The target is Immunity protein 50 from Paenibacillaceae.

Target sequence: MCEMNPYLYGEIIPSTSIGEYRLGIKLNELLNGIDVEYTLKKSRSNTFTHVVDIEGMSFFFDFSTELLIQITVSSGYKGKYKGLIGIGSILIEYKDQISYQLDKEDNDCGLFLPNAPGMWIQTAKWGDDNAPIELISVNKIHKNW

Starting minibinder: MSMRVFSGYDRKRGRRYELQIFDDDGKLWYYLFRYDDDDPPNPRARPLTRAQALRELRRLRLRP

The two are predicted to dock like this:
């Protein structure tokens, strides 16, 4: 039985990479490394210029530098952060191993990981550490751009 | 492909939002972009399902 889509199992490393895909590469470098079907969209954003999607992953490129500044994983992704949490994980079950803070009044994410700068997590219910993780992103910390 | 943009501003948090919807031969793709008023703007992007996009459009009062 062959393993389908091995790229789905790469480690999530804050501010740095997910699997073999490293923040800071150029669009053509990313596309040369992808051997599965992808979509490419040109954004009208003043901050993001291109979005590339493959199953379970999205790649967002900076408008001014044209470098990869954010990678997001979602449904179907199997790789983990520290081998502990990934898509579908219930964050409260890991409260003794992963430092995080809830801010239920934050409209945008509701979660903050003080020991994982350059990574952010969104659960299925805003600011709910007992809801399954549905998105994990790694990003450049913008003071180091 | 074609693209539609809905935008809004959260004054309490100093954040600008753009929901961009791409129509690629009948298949719709949704992205919510966020920019803070900071310098640099601390950009974030969320790929969304259709249901999530409709919820965010209402929640953030995004307008064309």
């Amino acid at each position: 039985m062959c393993e389908m889509n091995p790229y789905l199992y790469g480690e999530i490393i804050p501010s740095t990479s997910i699997g073999e895909y490293r923040l800071g590469i150029k669009l053509n470098e990313l596309l040369n490394g992808i051997d599965v079907e992808y979509t490419l969209k040109k954004s009208r954003s003043n901050t993001f210029t291109h979005v590339v999607d493959i199953e379970g992953m999205s790649f967002f490129f900076d408008f001014s530098t044209e470098l990869l500044i954010q990678i997001t994983v979602s449904s179907g992704y199997k790789g983990k952060y520290k081998g502990l949490i990934g898509i579908g994980s219930i964050l409260i079950e890991y409260k003794d191993q992963i430092s995080y803070q809830l801010d239920k009044e934050d409209n945008d994410c509701g979660l903050f990981l003080p020991n994982a700068p350059g990574m952010w997590i969104q659960t299925a219910k805003w600011g709910d550490d007992n809801a399954p993780i549905e998105l994990i992103s790694v990003n450049k910390i913008h003071k180091n751009w | 492909m074609s693209m539609r943009v809905f935008s809004g501003y959260d004054r309490k948090r100093g954040r600008r939002y753009e929901l961009q919807i791409f129509d690629d031969d009948g298949k719709l793709w949704y992205y919510l972009f966020r920019y803070d008023d900071d310098d640099p703007p601390n950009p974030r992007a969320r790929p969304l399902t259709r249901a999530q996009a409709l919820r965010e459009l209402r929640r953030l009062r995004l307008r064309p």

Every structure here, and every gain, loss or tie in binding, is computed rather than measured.

What happens if the binder takes the mutations R13Q+A45K? Its loop residue R13 hydrogen-bonds to the backbone of target E105, while A45, on strand 4, rests against target F48 and F60. Computed binding goes down sharply, and the starting design remains the parent. No reliable binding geometry emerges, so we can only infer the cause: a charged lysine probably fits poorly against two phenylalanines, though losing R13 may also matter.

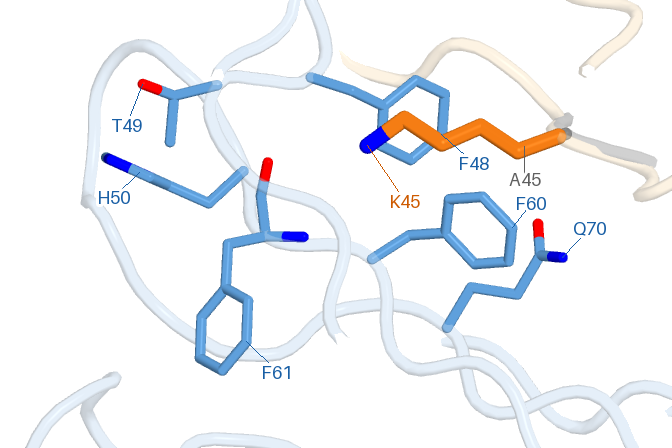
A45K laid onto the parent's pose near target F48, F60 and Q70, with the old side chain gray, the new one orange and target residues blue. The close-ups each come from a single predicted structure, whose polar contacts are dashed; only those that persist from model to model count as bonds in the text.

How about R15S+R44Q? Binder R15 forms a salt bridge with target D106, and binder R44 lies against target W120. This variant scores below the parent and is dropped. Q44 still reaches W120, but S15 has no lasting partner. The missing charge pair is a plausible cause, even though binder R13 picks up a bridge to D106.

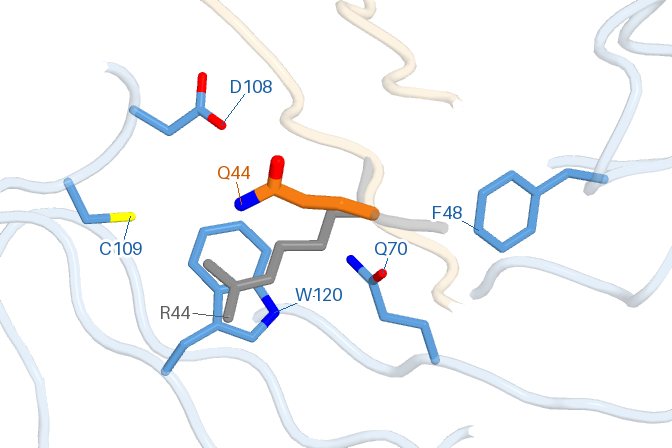
Binder R44Q with target D108, C109 and W120.

What would you expect from F33Q+Y35E+R59K? On strand 3, F33 meets target F48 and F60, and Y35 hydrogen-bonds to target S45 and touches T47. In the helix, R59 contacts target N107. Predicted affinity decreases steeply, and the parent stays. The variant cannot be placed with confidence. Putting polar glutamine against an aromatic patch seems costly, but these three mutations cannot be separated.

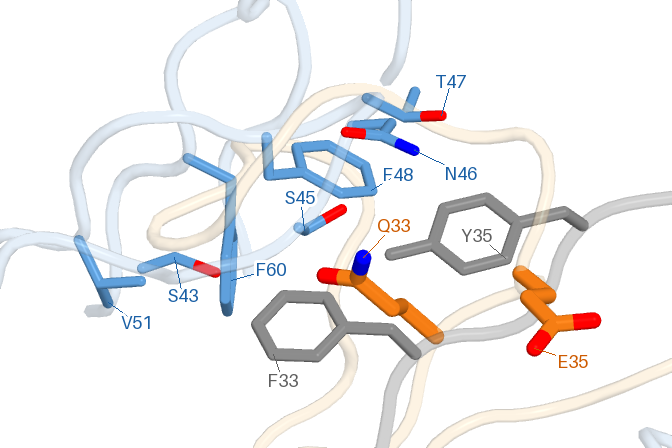
F33Q+Y35E laid onto the parent's pose near target S45, T47, F48 and F60.

Where does Y31I+R59N take us? Binder Y31 lies against target K41, V51 and F60 and hydrogen-bonds to D53, while R59 touches target N107. The pair scores far below the parent and is discarded. N59 keeps its contact, but I31 holds only V51 and F60, and the binder shifts. Tyrosine probably suits this spot because its ring covers the nonpolar surface while its hydroxyl reaches the aspartate.

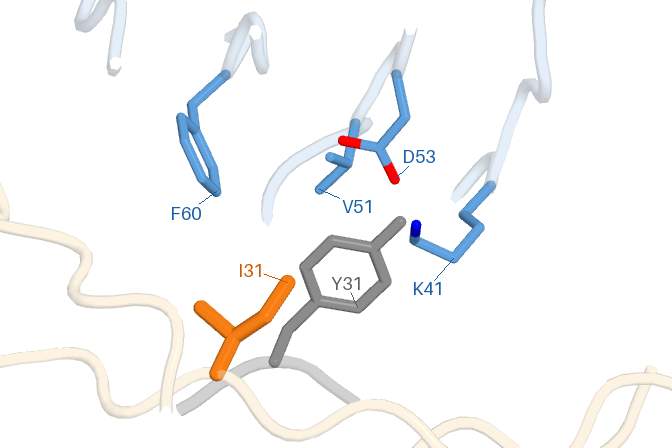
Y31I with target K41, V51, D53 and F60.

And D23E+Y35I+P41G? Of these binder residues, only Y35 engages the target steadily, at S45 and T47. Computed binding goes up, and all three mutations enter the new parent. I35 keeps T47 without the hydrogen bond to S45, G41 grazes target H142, and E23 has no stable partner. Elsewhere, binder R13 gains a salt bridge to target D106, and binder E56 reaches target W126. Glycine may let the loop settle differently, but the local contacts do not explain the gain.

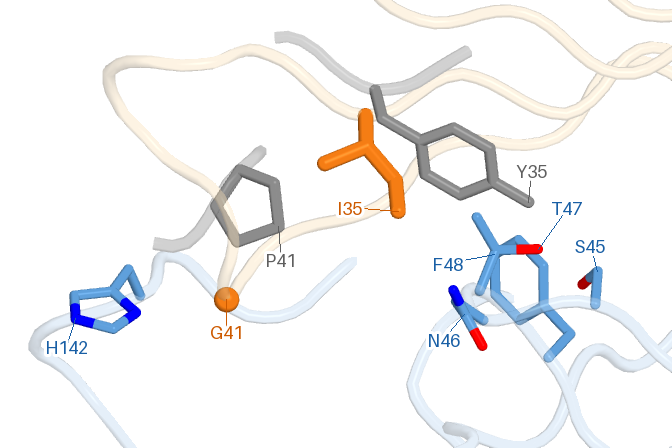
Y35I+P41G with target S45, T47 and H142.

What does R13M+Y31L do to this parent? Binder R13 holds target E105 and D106, and Y31 now hydrogen-bonds to both K41 and D53 of the target. There is a large decrease in predicted affinity, so neither mutation is kept. No trustworthy pose is available to inspect. Neither new side chain can supply those polar bonds, and the result fits the earlier suggestion that position 31 needs more than hydrophobic bulk.

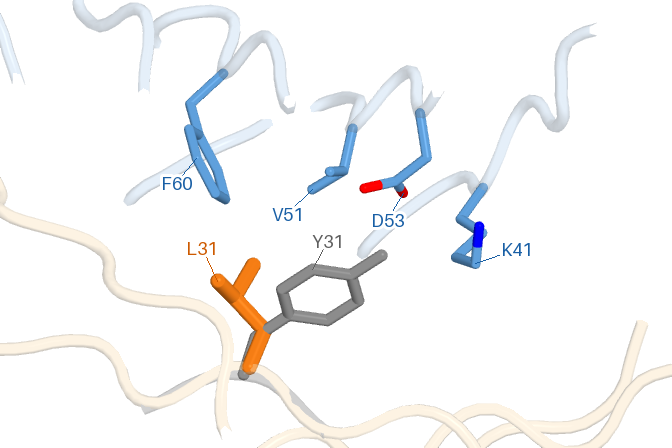
Y31L laid onto the parent's pose near target K41, V51, D53 and F60.

Suppose the round brings E18A+F33A+R44Y: what then? Binder E18 only brushes target S45, F33 sits on target F48 and F60, and binder R44 leans on target W120. Computed binding goes far down, and the parent stands. The binder adopts a different pose, in which none of the new residues makes steady contact. Removing the F33 ring may have cost an anchor, although the other mutations could contribute.

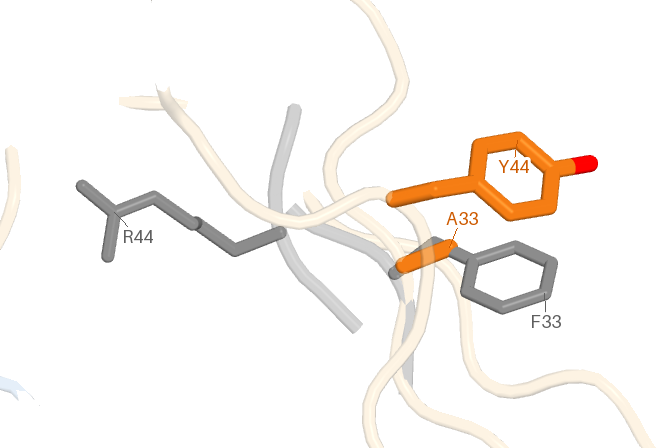
F33A+R44Y with the old binder laid onto the new pose and no target residue near enough to draw.

Which way does M3L+E56Q move things? Binder M3 lightly touches target K42, S43 and R44, while E56 rests on target W126, close to the like charge of D108. Predicted affinity is essentially unchanged, and the parent is retained. L3 lies against target S43 and R44, and Q56 keeps W126. Apparently, removing the repulsion buys little in this combination.

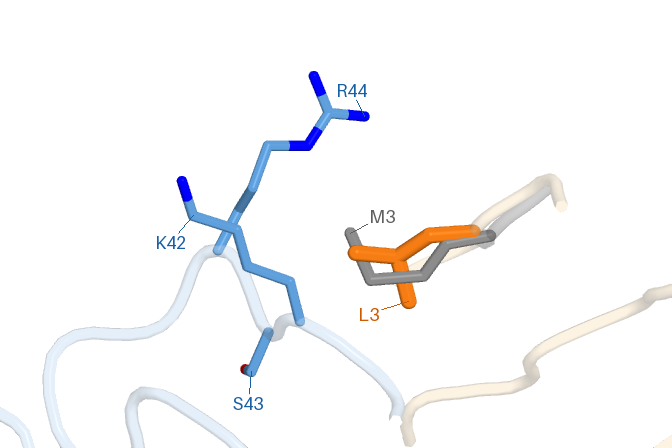
M3L with target K42, S43 and R44.

What is your guess for F22E+R44K? On strand 2, F22 spreads across target K41, K42 and S43, and binder R44 contacts target W120. The variant scores far below the parent and is set aside. K44 preserves its contact, whereas E22 retains only S43, now with a hydrogen bond. Binder Q20 loses its own bond to that serine. The likely lesson is that one polar bond does not replace a broad ring surface, even with lysines nearby.

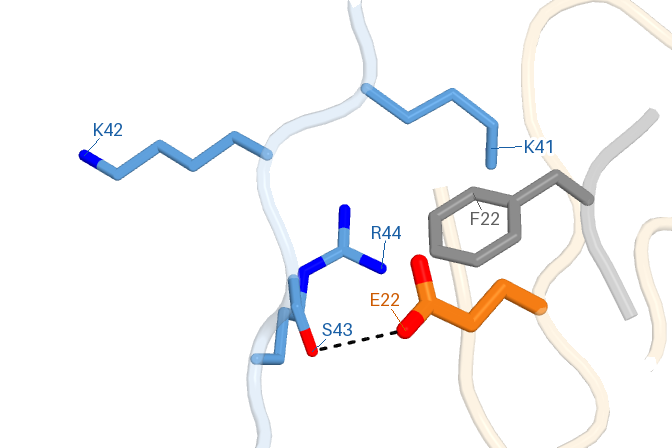
F22E with target K41, K42, S43 and R44.

How does W29H+F33S fare? Both sit on binder strand 3, W29 against target T39 and K41, and F33 against target F48 and F60. Computed binding goes down heavily, so we keep the parent. H29 reaches only K41, and S33 hydrogen-bonds to target T47 and touches F48 but misses F60. Both smaller side chains cover less of the target, which new hydrogen bonds seem unable to offset.

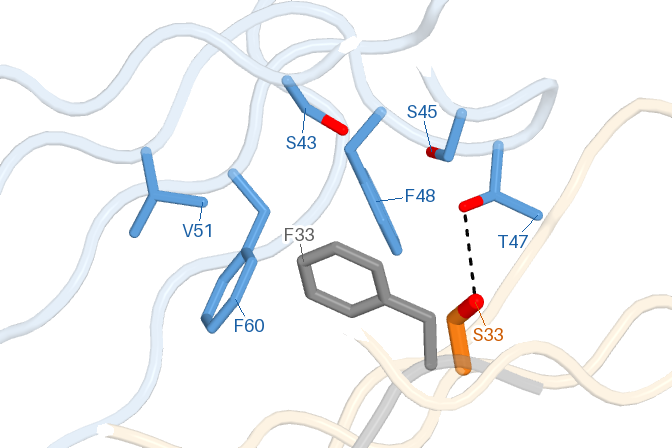
F33S with target T47, F48 and F60.

What follows from R46S+E56F? Binder R46 lies along target W120 and W126, and E56 also touches W126, near the acidic target D108. Predicted affinity increases, making this the parent. S46 hydrogen-bonds to target Q122 and keeps W126, while F56 packs against D108 and W126. Binder L32 and L48 now reach W126 too. Since the round with Q56 was neutral, a better nonpolar enclosure for this tryptophan is a likelier explanation than charge removal alone.

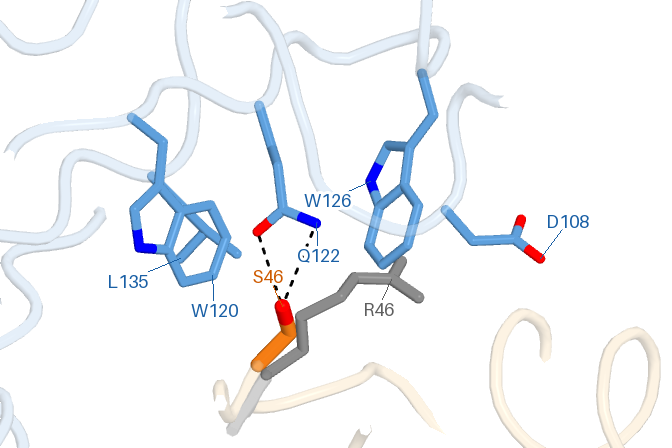
R46S with target W120, Q122 and W126.

Now what of I35M+L48K? Binder I35 touches target T47, and L48, in a loop, touches target W126. The result scores far below the parent and goes no further. Its placement on the target is uncertain. A charge at position 48 may disturb the nonpolar group around W126, though methionine's part is unknown.

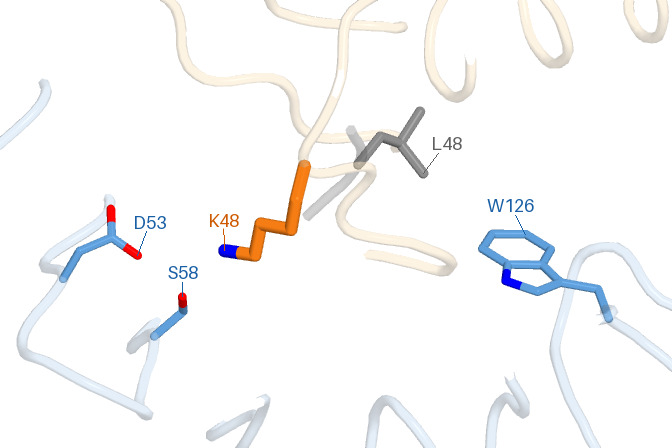
L48K laid onto the parent's pose near target D53, S58 and W126.

How would you call M3E+Q20H? Binder M3 rests on target S43 and R44, and Q20 hydrogen-bonds to target S43 and S45. Computed binding goes up, and both mutations pass into the parent. E3 hydrogen-bonds to S43 and the backbone of target R44, while H20 moves against target F48, joined by binder F22. The two mutations may divide the work, with glutamate satisfying the polar edge and histidine covering the aromatic ring.

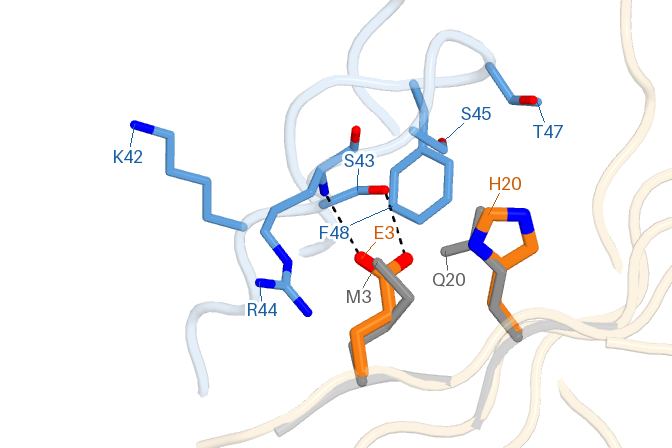
M3E+Q20H with target S43, R44, S45 and F48.

What happens with R44K+A45L? Binder R44 contacts target W120, and A45 touches target F60 while its backbone hydrogen-bonds to Q70. The variant scores about level with the parent, which stays. K44 adds target C109 and L45 adds target F48, but binder F33 loses both F48 and F60, so the changes may cancel. There seems to be room at position 45, suggesting that size alone was not the earlier lysine's problem.

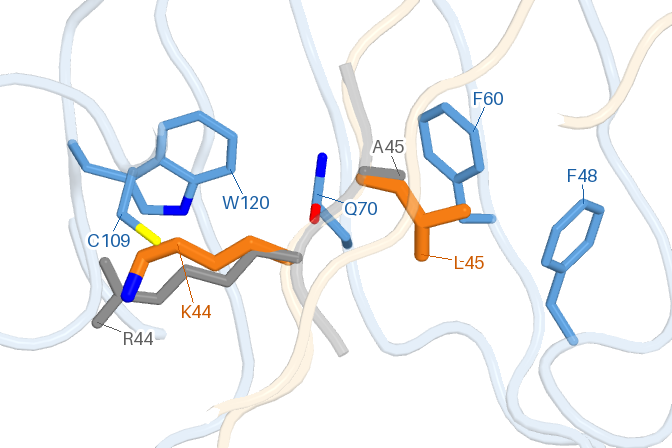
Binder R44K+A45L with target F48, F60, Q70, C109 and W120.

Where would you place E18K+L32F? Binder E18 hydrogen-bonds to target T47, and L32 lies against target W126. Computed binding holds roughly steady, and the pair is not adopted. K18 bonds to target N46 and T47, and F32 keeps W126. Uncharged polar partners can bond with either charge, which may be why the reversal is tolerated.

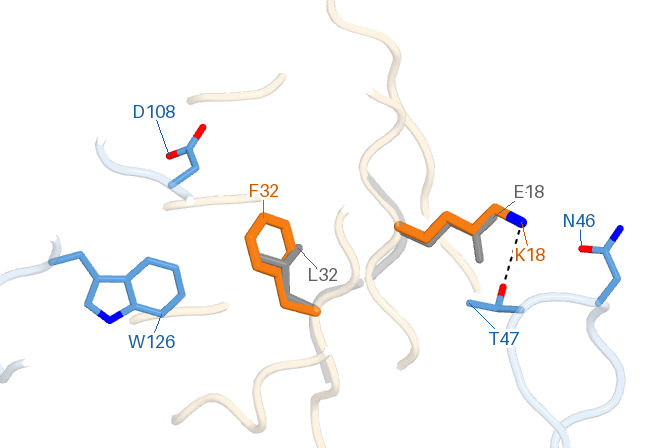
E18K+L32F with target N46, T47, D108 and W126.

What if the round is F22I+A45L? Binder F22 now spans target K41, K42, S43 and F48, and A45 meets target F60 and Q70. Predicted affinity decreases greatly, leaving the parent in place. L45 keeps its partners and adds F48, but I22 makes no lasting contact. Because A45L was tolerated beside R44K, suspicion falls on position 22, where branched isoleucine probably lacks the ring's reach.

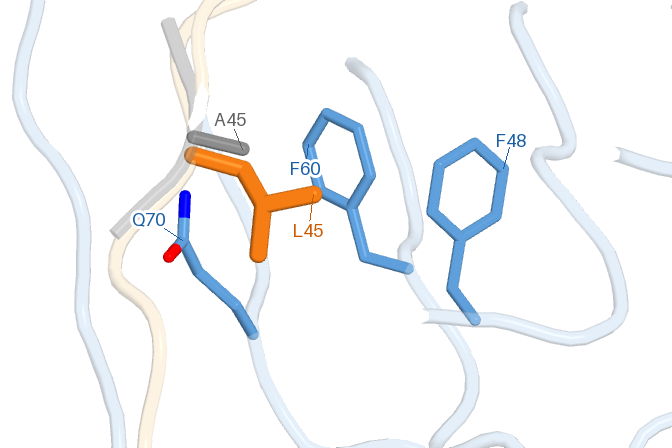
A45L with target F48, F60 and Q70.

How does the binder respond to M1I+E3T? Its M1 lies on target K41, and E3 hydrogen-bonds to target S43 and R44. Computed binding goes down, and the parent is kept. I1 merely skims target L40, and T3 touches target R44 with neither hydrogen bond. Binder H20 and F22 also leave target F48, suggesting that this end of the chain helps position the neighbouring strand.

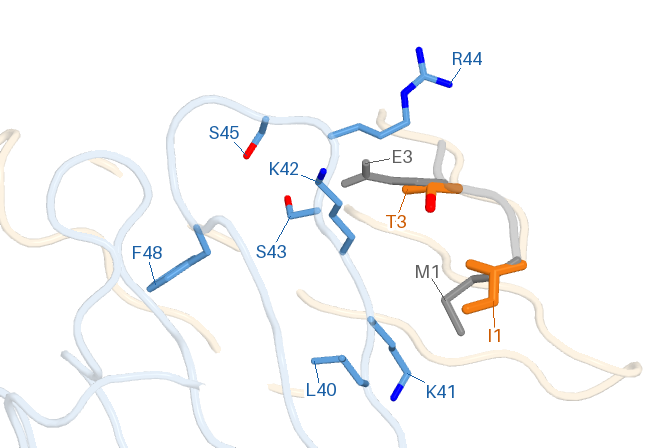
M1I+E3T with target L40, K41, S43 and R44.

What comes of F22E+Q52R? Binder F22 covers target K41 through S43 and F48, while Q52, in the helix, has only glancing contact with target W126 and E134. This pair scores far below the parent and is rejected. R52 gains a salt bridge to E134 and a hydrogen bond to the backbone of target A124, but E22 keeps only K41. Losing the ring probably outweighs those gains, in line with the other rounds at position 22.

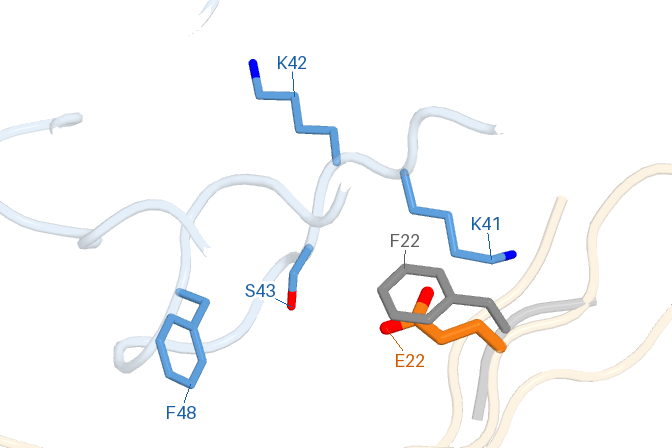
F22E with target K41, K42, S43 and F48.

The best design overall combines D23E+Y35I+P41G, R46S+E56F and M3E+Q20H. It scores far above the start, and its interface is predicted with confidence.

Final sequence: MSERVFSGYDRKRGRRYELHIFEDDGKLWYYLFRIDDDDPGNPRASPLTRAQALRFLRRLRLRP

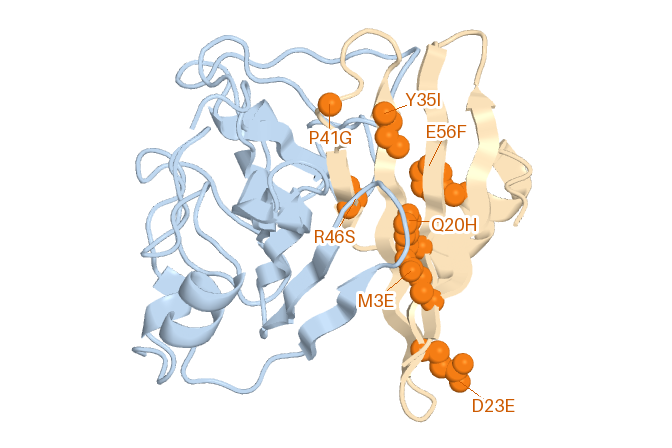
The whole final complex, with the target pale blue, the binder pale orange and side chains that differ from the start as orange spheres.

So what does this target want from a binder? The predictions favor an aromatic centre: binder F22 across target K41 to S43 and F48, binder Y31 over target V51 and F60 with hydrogen bonds to K41 and D53, and binder F33 against target F48 and F60. Every round that replaces one of these rings brings a large computed loss, although each also carries other mutations.

Around that centre, they favor nonpolar side chains at binder positions 32, 48 and 56 to enclose target W126, with a small polar residue at 46 reaching target Q122. They also favor binder E3 together with H20, and arginines at binder 13 and 15 facing target D106. Binder positions 18, 35 and 44 appear more forgiving, accepting lysine, isoleucine and lysine respectively. The predictions argue against lysine at binder 45 or 48, and most consistently against trading a central ring for a smaller side chain, even one that makes a new hydrogen bond.